# A nanobody at the surface of AcpK

Our target is AcpK, a bacterial acyl carrier protein of polyketide biosynthesis: MKREEILPLIHEAIVEVLPELDGHDFQETDSLDALGANSMDRAEIVMIVLEAMNLEIPLVDTFGPQNLGELARHLADKTAVAR

Our starting binder is this nanobody: EVQLVESGGGLVQPGGSLRLSCTASGMVSTFLSIGWYRQAPGNQRELAATINFEEIENYADSVKGRFTISRDKNTVYLQMNSLKPEDTAVYYCHLLLLRGRRKTEDYWGQGTQVTVSS

Folding the sequences together gives this model.
Amino acid sequence: MKREEILPLIHEAIVEVLPELDGHDFQETDSLDALGANSMDRAEIVMIVLEAMNLEIPLVDTFGPQNLGELARHLADKTAVAR
Amino acid sequence: EVQLVESGGGLVQPGGSLRLSCTASGMVSTFLSIGWYRQAPGNQRELAATINFEEIENYADSVKGRFTISRDKNTVYLQMNSLKPEDTAVYYCHLLLLRGRRKTEDYWGQGTQVTVSS
Repeated sequence: MKREEILPLIHEAIVEVLPELDGHDFQETDSLDALGANSMDRAEIVMIVLEAMNLEIPLVDTFGPQNLGELARHLADKTAVAR
Repeated sequence: EVQLVESGGGLVQPGGSLRLSCTASGMVSTFLSIGWYRQAPGNQRELAATINFEEIENYADSVKGRFTISRDKNTVYLQMNSLKPEDTAVYYCHLLLLRGRRKTEDYWGQGTQVTVSS
């Protein structure tokens, strides 16, 4: 999957876990922490995205990105390897 | 099935050091945190140190600066320096997994005795 396809999945997952952000204008420079996600929320958001991508990687392998854009790119790179 | 294998406890003199290890096996791809809780005789089990999947460390105030937690894949280590008699306890490895939306499971090791005595 390309990062452009993953960004909407991330946005949908954020709203599912943090419904108060419905209608929020997400920026690629936003971070999950700054949006109000605690560590449990962040784990749940990423798990939802991985499920939507049908990507079976450890949650710890999603760590590193500092913002939504980097997260989308990181996950896109993981799909290129999983082929 | 998840299994926790602990090692590293023992008897040391005050001021000494020990290093605990815990290896988690099985389906651990969804771990949220792993670390150590401790229980002294007559007390409740309390957090000593944990590290989460984002490598954020959490320490009890009583051990800050003396204990260091680290993780290498599915193995966690607790380096315990400047040990005091008050650190005497059974140390339990604890693993927290995310199993679904707002669903967690936790696993405990059998415990490793640490005794600090002259």

The site is largely helical. The nanobody's CDR1 lies along the target's Pro58, Leu59 and Val60, CDR2 meets Arg42, Ala43 and Phe63, and CDR3 reaches Met47 and the acidic Glu16 and Glu44. Numbering runs sequentially along each chain, without an antibody scheme.

Every structure and outcome here is computed, and none is measured. At each step, a script mutates the parent sequence, the best binder so far, and we compare the two.

## CDR2 and the surface around Arg42

We begin with Glu54Lys, which is predicted to destabilize the complex. The parent's glutamate forms a salt bridge with the target's Arg42 and rests against Phe63. The variant cannot be placed reliably, but a positive charge beside that arginine is a plausible cause. We keep the glutamate.

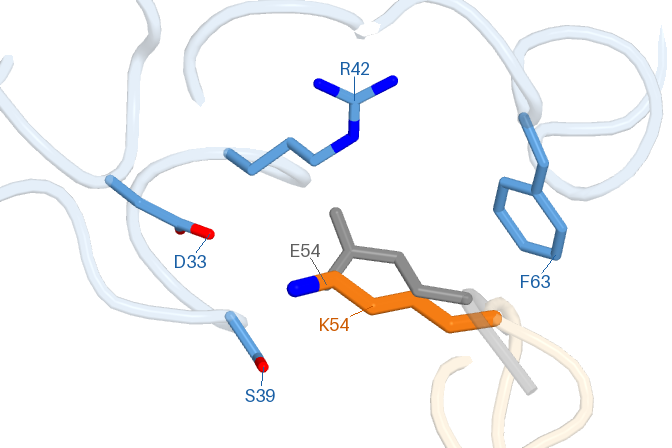
Glu54Lys near the target's Ser39, Arg42 and Phe63, with the old side chain gray, the new one orange and target residues blue. Each close-up shows one of several predicted models, with close polar atoms joined by dashes; some don't hold up in repeat predictions, and the text doesn't count them.

Next, Phe53Ser/Gly100Pro ranks lower. The binder's Phe53 covers the target's Ala43 and Leu59, while its Gly100 only grazes Met47. Serine offers less nonpolar surface and proline restricts the backbone, so either could matter, and no dependable structure settles it.

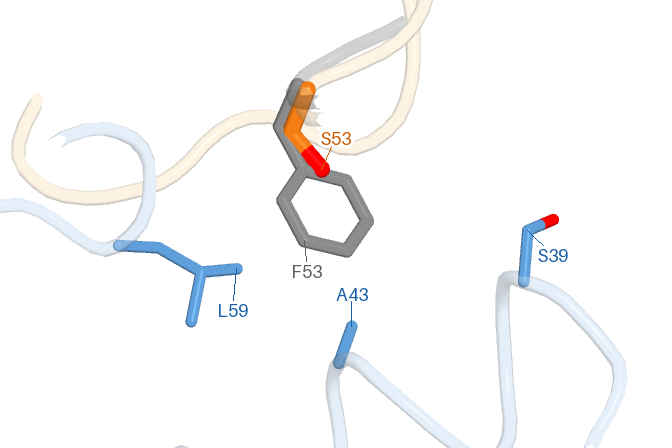
Phe53Ser, laid onto the earlier pose, near the target's Ser39, Ala43 and Leu59.

Phe53Leu alone is a predicted loss. Its pose is uncertain, but since leucine is also hydrophobic, the target's Ala43 and Leu59 seem to call for something more, perhaps a broad, flat ring.

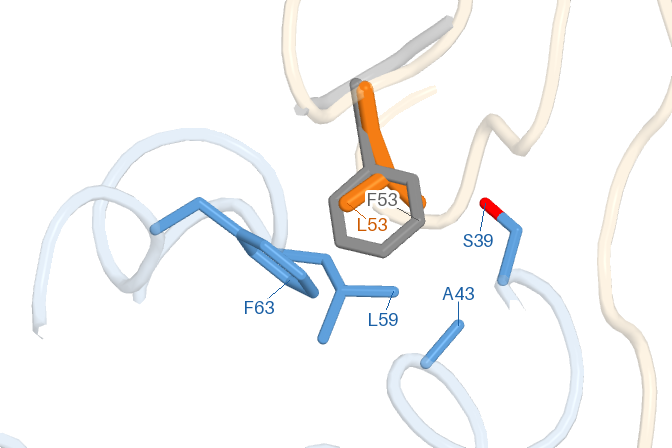
Phe53Leu beside the target's Ala43, Leu59 and Phe63.

Thr30Val/Phe53Val gives a poorer predicted binder, again without a clear pose. The parent's Thr30 only brushes the target's Leu59. Shrinking the ring at 53 is the likelier culprit, although this step cannot separate the mutations.

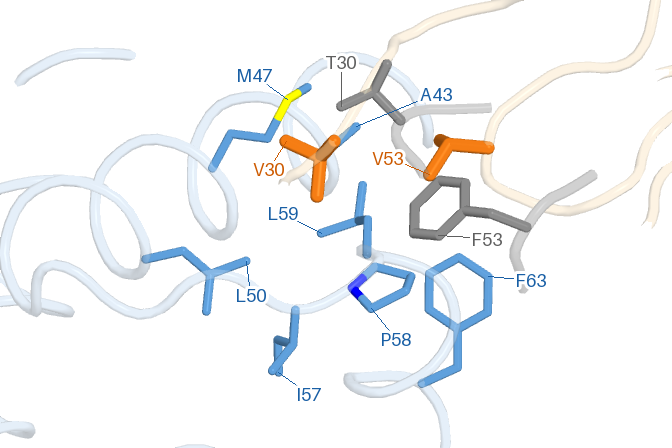
Thr30Val/Phe53Val near the target's Ala43, Met47 and Leu59.

With Phe53Trp, the modelled interface improves. Tryptophan keeps the contacts with the target's Ala43 and Leu59, extends to Arg42 and hydrogen-bonds to Ser39. The binder's Glu54 gains a hydrogen bond to that serine too. The larger ring, with its NH donor, appears to suit this partly polar surface, and the variant becomes the parent sequence.

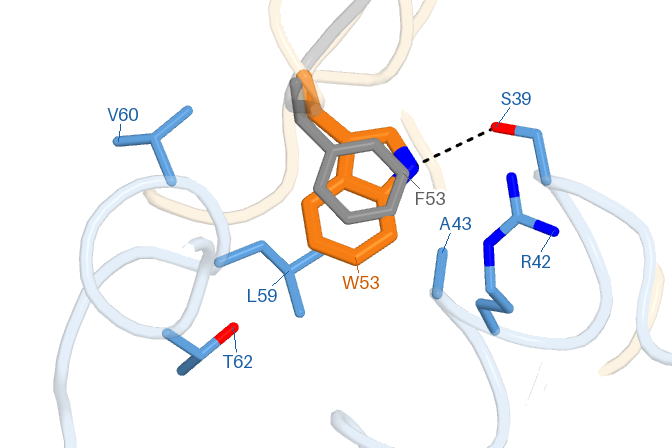
Phe53Trp among the target's Ser39, Arg42, Ala43 and Leu59.

## CDR3 and the acidic patch

Arg102Pro ranks lower. The arginine forms salt bridges with the target's Asp41 and Glu44, and its backbone hydrogen-bonds to Glu44. Proline, with neither a charge nor a backbone NH, hardly meets that glutamate, and the binder's Arg101 loses its own bridge to it. New packing against the target's Met47 and Ile48 apparently cannot compensate.

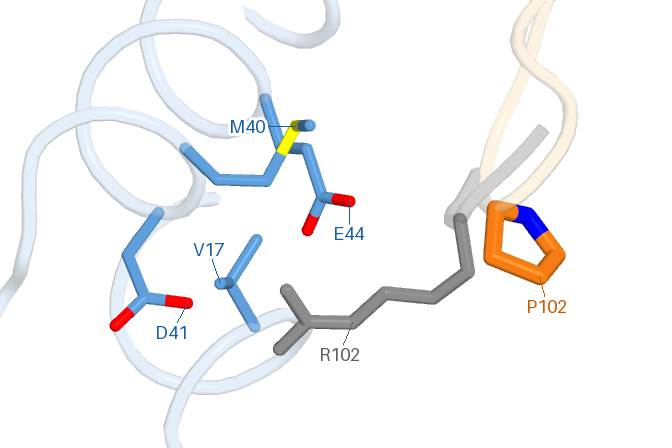
Arg102Pro near the target's Asp41 and Glu44.

Leu98Ile/Arg102Ile is also predicted to destabilize the complex. The parent's Leu98 sits against the target's Ala43, Glu44 and Met47. One mutation moves the side-chain branch there, and the other removes a charge facing the acidic patch. With no trustworthy pose, we cannot divide the blame.

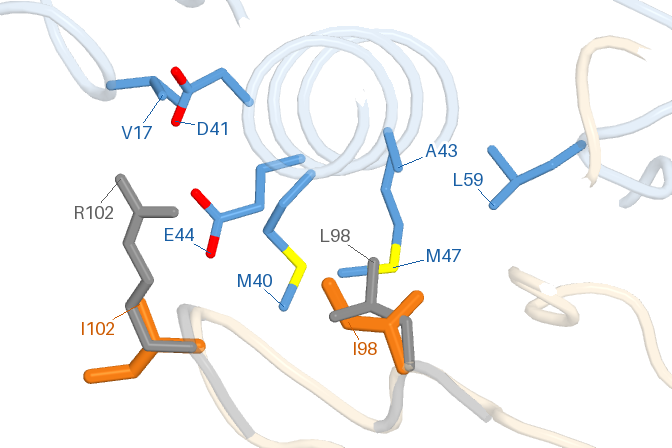
Leu98Ile/Arg102Ile near the target's Asp41, Ala43, Glu44 and Met47.

## The CDR2 edge beside Ser39

Trp53Tyr/Glu54Gly brings a large predicted loss, and the placement becomes uncertain. Tyrosine remains aromatic but is smaller, while glycine has no side chain to offer the target's Ser39, Arg42 or Phe63. Tyrosine's own effect is unknown.

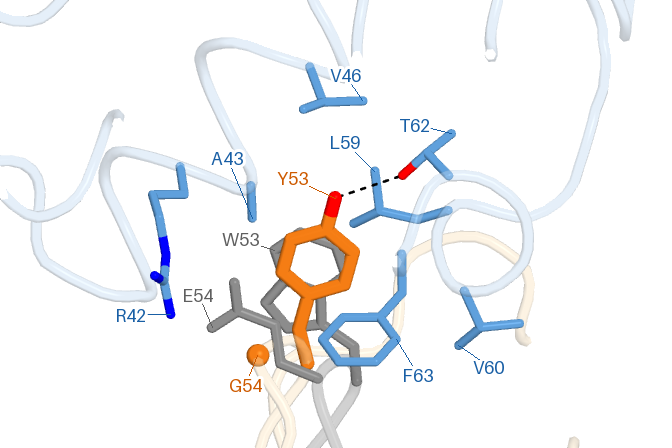
Trp53Tyr/Glu54Gly near the target's Arg42, Leu59 and Phe63.

Asn52Ser/Trp53Asn ranks far lower, with no convincing pose. The parent's Asn52 only skims the target's Ser39, so suspicion falls on position 53. Asparagine can donate hydrogen bonds, but it probably cannot replace the ring's cover over the target's Ala43 and Leu59.

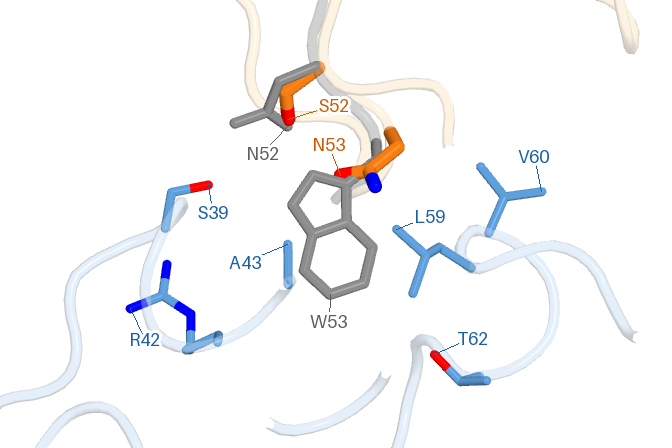
Trp53Asn, laid onto the earlier pose, near the target's Ser39, Arg42, Ala43 and Leu59.

Asn52Arg/Glu54Asp is a poorer predicted binder. Aspartate keeps the charge but shortens the reach toward the target's Arg42, and the new arginine adds bulk and positive charge nearby. The structure is too uncertain to choose between these explanations, and the Trp53 parent stays.

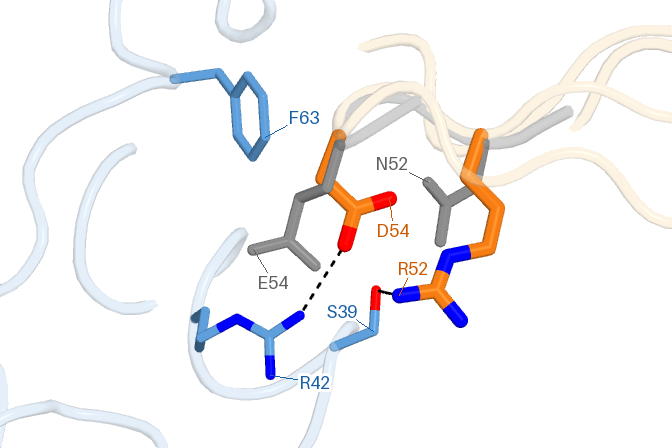
Asn52Arg/Glu54Asp near the target's Ser39, Arg42 and Phe63.

## CDR1 and CDR3 on either side of Met47

Phe31Ile/Arg102Lys is predicted to stabilize the complex, and we carry both forward. Lysine retains the salt bridge to the target's Asp41 and the backbone hydrogen bond to Glu44, but loses the bridge to Glu44. Ile31 touches the target's Val60 more lightly than phenylalanine does, and the binder's framework Arg71 now packs there. The binder's Ser29 also leaves the target's Pro58. These mixed changes do not clearly explain the gain.

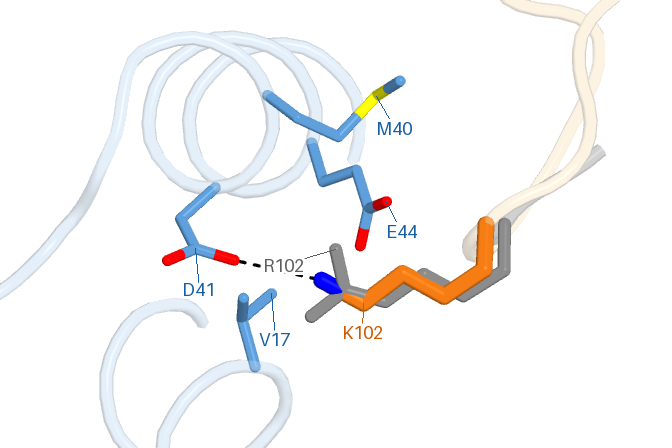
Arg102Lys near the target's Asp41 and Glu44.

With Lys102Gly, the modelled interface deteriorates sharply, leaving no reliable pose. Glycine still has a backbone NH, so that group alone seems insufficient. The lysine probably helps through its charge near the target's Asp41, its packing on Glu44, or by making the loop less flexible.

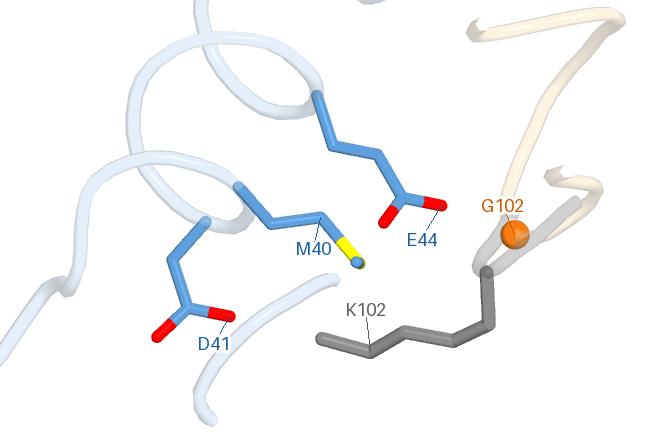
Lys102Gly near the target's Met40, Asp41 and Glu44.

Ser29Asn/Thr30Leu ranks higher and becomes the parent sequence. Asn29 preserves the backbone-to-backbone hydrogen bond with the target's Leu59 and adds packing against Ile57 and Pro58. Leu30 settles against the target's Met47, a natural nonpolar partner that threonine only grazes. Meanwhile, the binder's Trp53 gives up its hydrogen bond to the target's Ser39 and gains contact with Phe63. Fuller packing may explain the result, but the credit belongs to the pair.

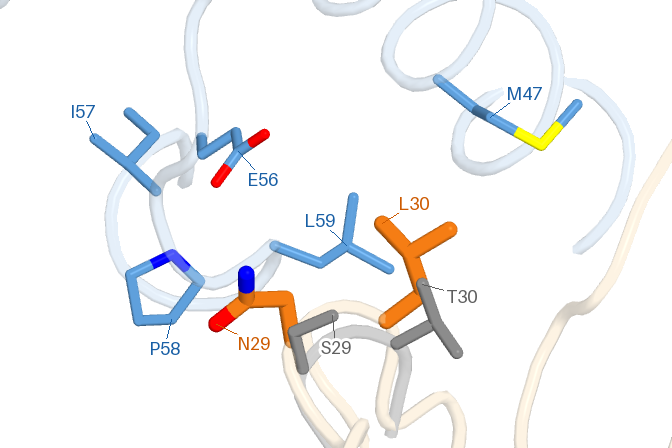
Ser29Asn/Thr30Leu near the target's Met47, Ile57, Pro58 and Leu59.

## CDR2 and its neighbours around Phe63

Glu55Ala/Ile56Thr yields a predicted gain, and both mutations stay. Alanine gives up the glutamate's contact with the target's Phe63, and the binder's position 56 has no lasting contact before or after. Farther away, the binder's Arg101 picks up packing against the target's Val17. The local contacts leave this gain unexplained.

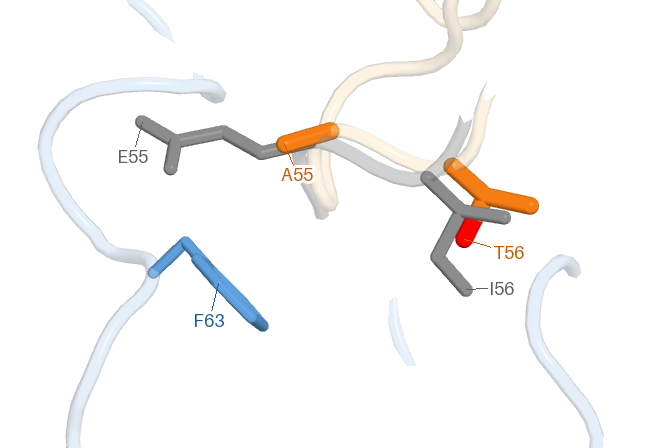
Glu55Ala/Ile56Thr near the target's Phe63.

Trp53Met/Arg101Ile is a much poorer predicted binder. Methionine still reaches the target's Ala43, Leu59 and Phe63, but trades Arg42 for Ser39. Isoleucine keeps the packing against the target's Glu16, Val17 and Ile48, yet loses the salt bridges to Glu16 and Glu44 and the hydrogen bond to Glu16's backbone. The binder's Asn29 also exchanges its packing for a hydrogen bond to the backbone of the target's Ile57. The missing charge may be costly, though the ring disappears at the same time.

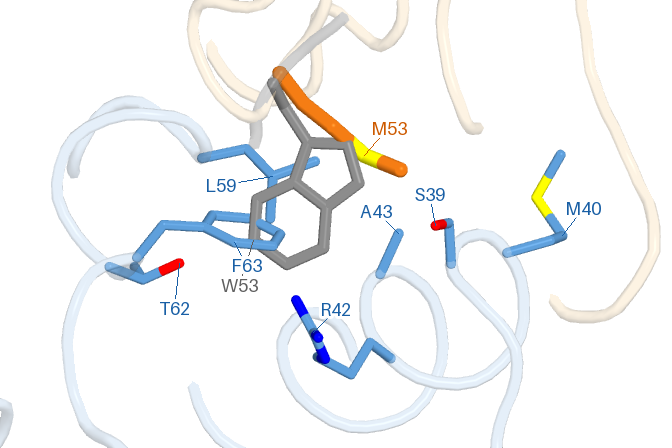
Trp53Met among the target's Ser39, Ala43, Leu59 and Phe63.

The reversion Trp53Phe ranks lower. Phenylalanine holds the target's Ala43 and Leu59 but no longer reaches Arg42 or Phe63. The binder also loses the hydrogen bond from Glu54 to the target's Ser39, and Arg101's contact with Ile48. Since this parent's tryptophan has no hydrogen bond to Ser39, its advantage probably lies in its breadth.

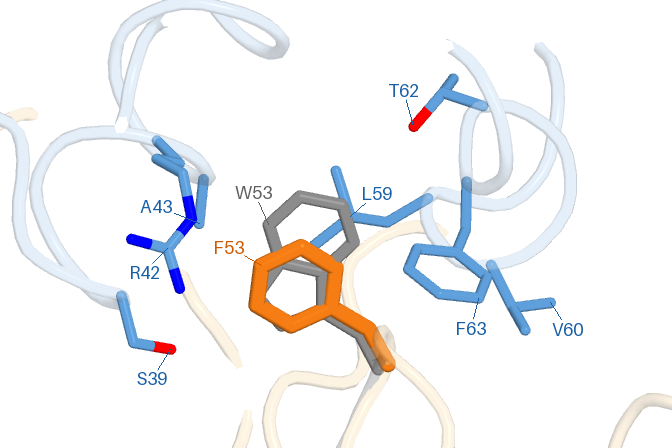
Trp53Phe among the target's Arg42, Ala43, Leu59 and Phe63.

Leu30Ile/Glu54Ile is predicted to destabilize the complex severely, and its pose is unresolved. Isoleucine at 30 may fit the target's Met47 differently, while at 54 it can neither pair with Arg42 nor hydrogen-bond to Ser39 through its side chain. The latter agrees with the other replacements of Glu54, but is not isolated here.

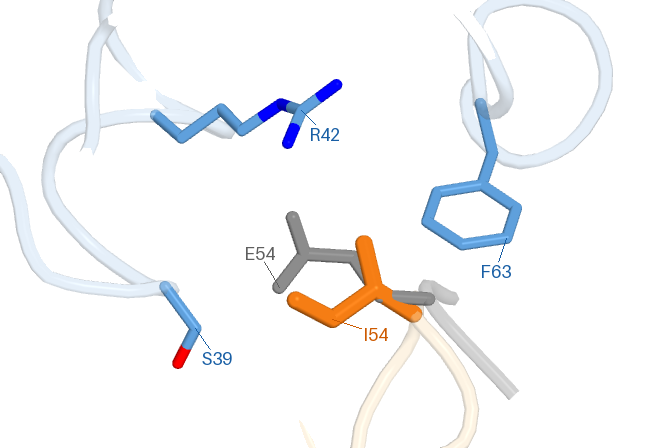
Glu54Ile near the target's Ser39, Arg42 and Phe63.

## What the AcpK surface asks for

The best design carries Ser29Asn/Thr30Leu/Phe31Ile/Phe53Trp/Glu55Ala/Ile56Thr/Arg102Lys. It ranks far higher than the start, with a confidently predicted interface.

Its sequence is: EVQLVESGGGLVQPGGSLRLSCTASGMVNLILSIGWYRQAPGNQRELAATINWEATENYADSVKGRFTISRDKNTVYLQMNSLKPEDTAVYYCHLLLLRGRKKTEDYWGQGTQVTVSS

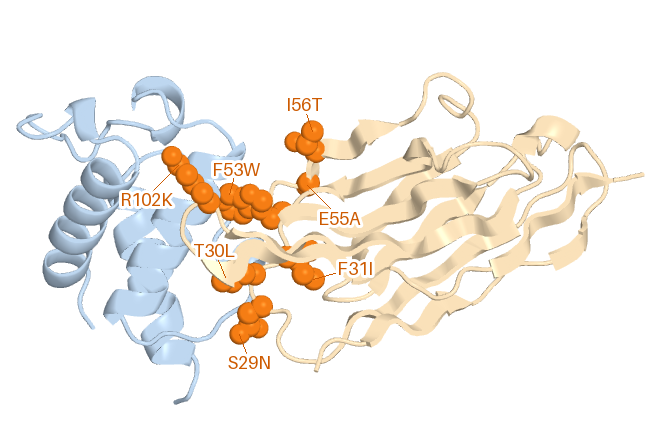
The final complex, with the target pale blue, the binder pale orange and side chains that differ from the start as orange spheres.

The predictions favor a broad aromatic residue at binder position 53, with tryptophan spanning the target's Arg42, Ala43, Leu59 and Phe63. Next to it, they favor glutamate at 54, pairing with the target's Arg42 and hydrogen-bonding to Ser39.

In CDR3, they favor long, positive side chains facing the acidic patch. The binder's Arg101 bridges the target's Glu16 and Glu44, although it is never mutated alone. Lysine at 102 fits here too, but its steady contact in the final model is the backbone hydrogen bond to the target's Glu44.

Around these anchors, the binder's Asn29 holds the target's 57–59 loop, and Leu30 and Leu98 cover Met47. The binder's Leu32 and Arg71 meet the target's Met40 and Val60, though neither is varied.

The predictions argue against smaller side chains at binder position 53, a positive charge at 54, and proline or glycine at 102. Combined mutations also caution against hydrophobic replacements for the charges at 54, 101 and 102.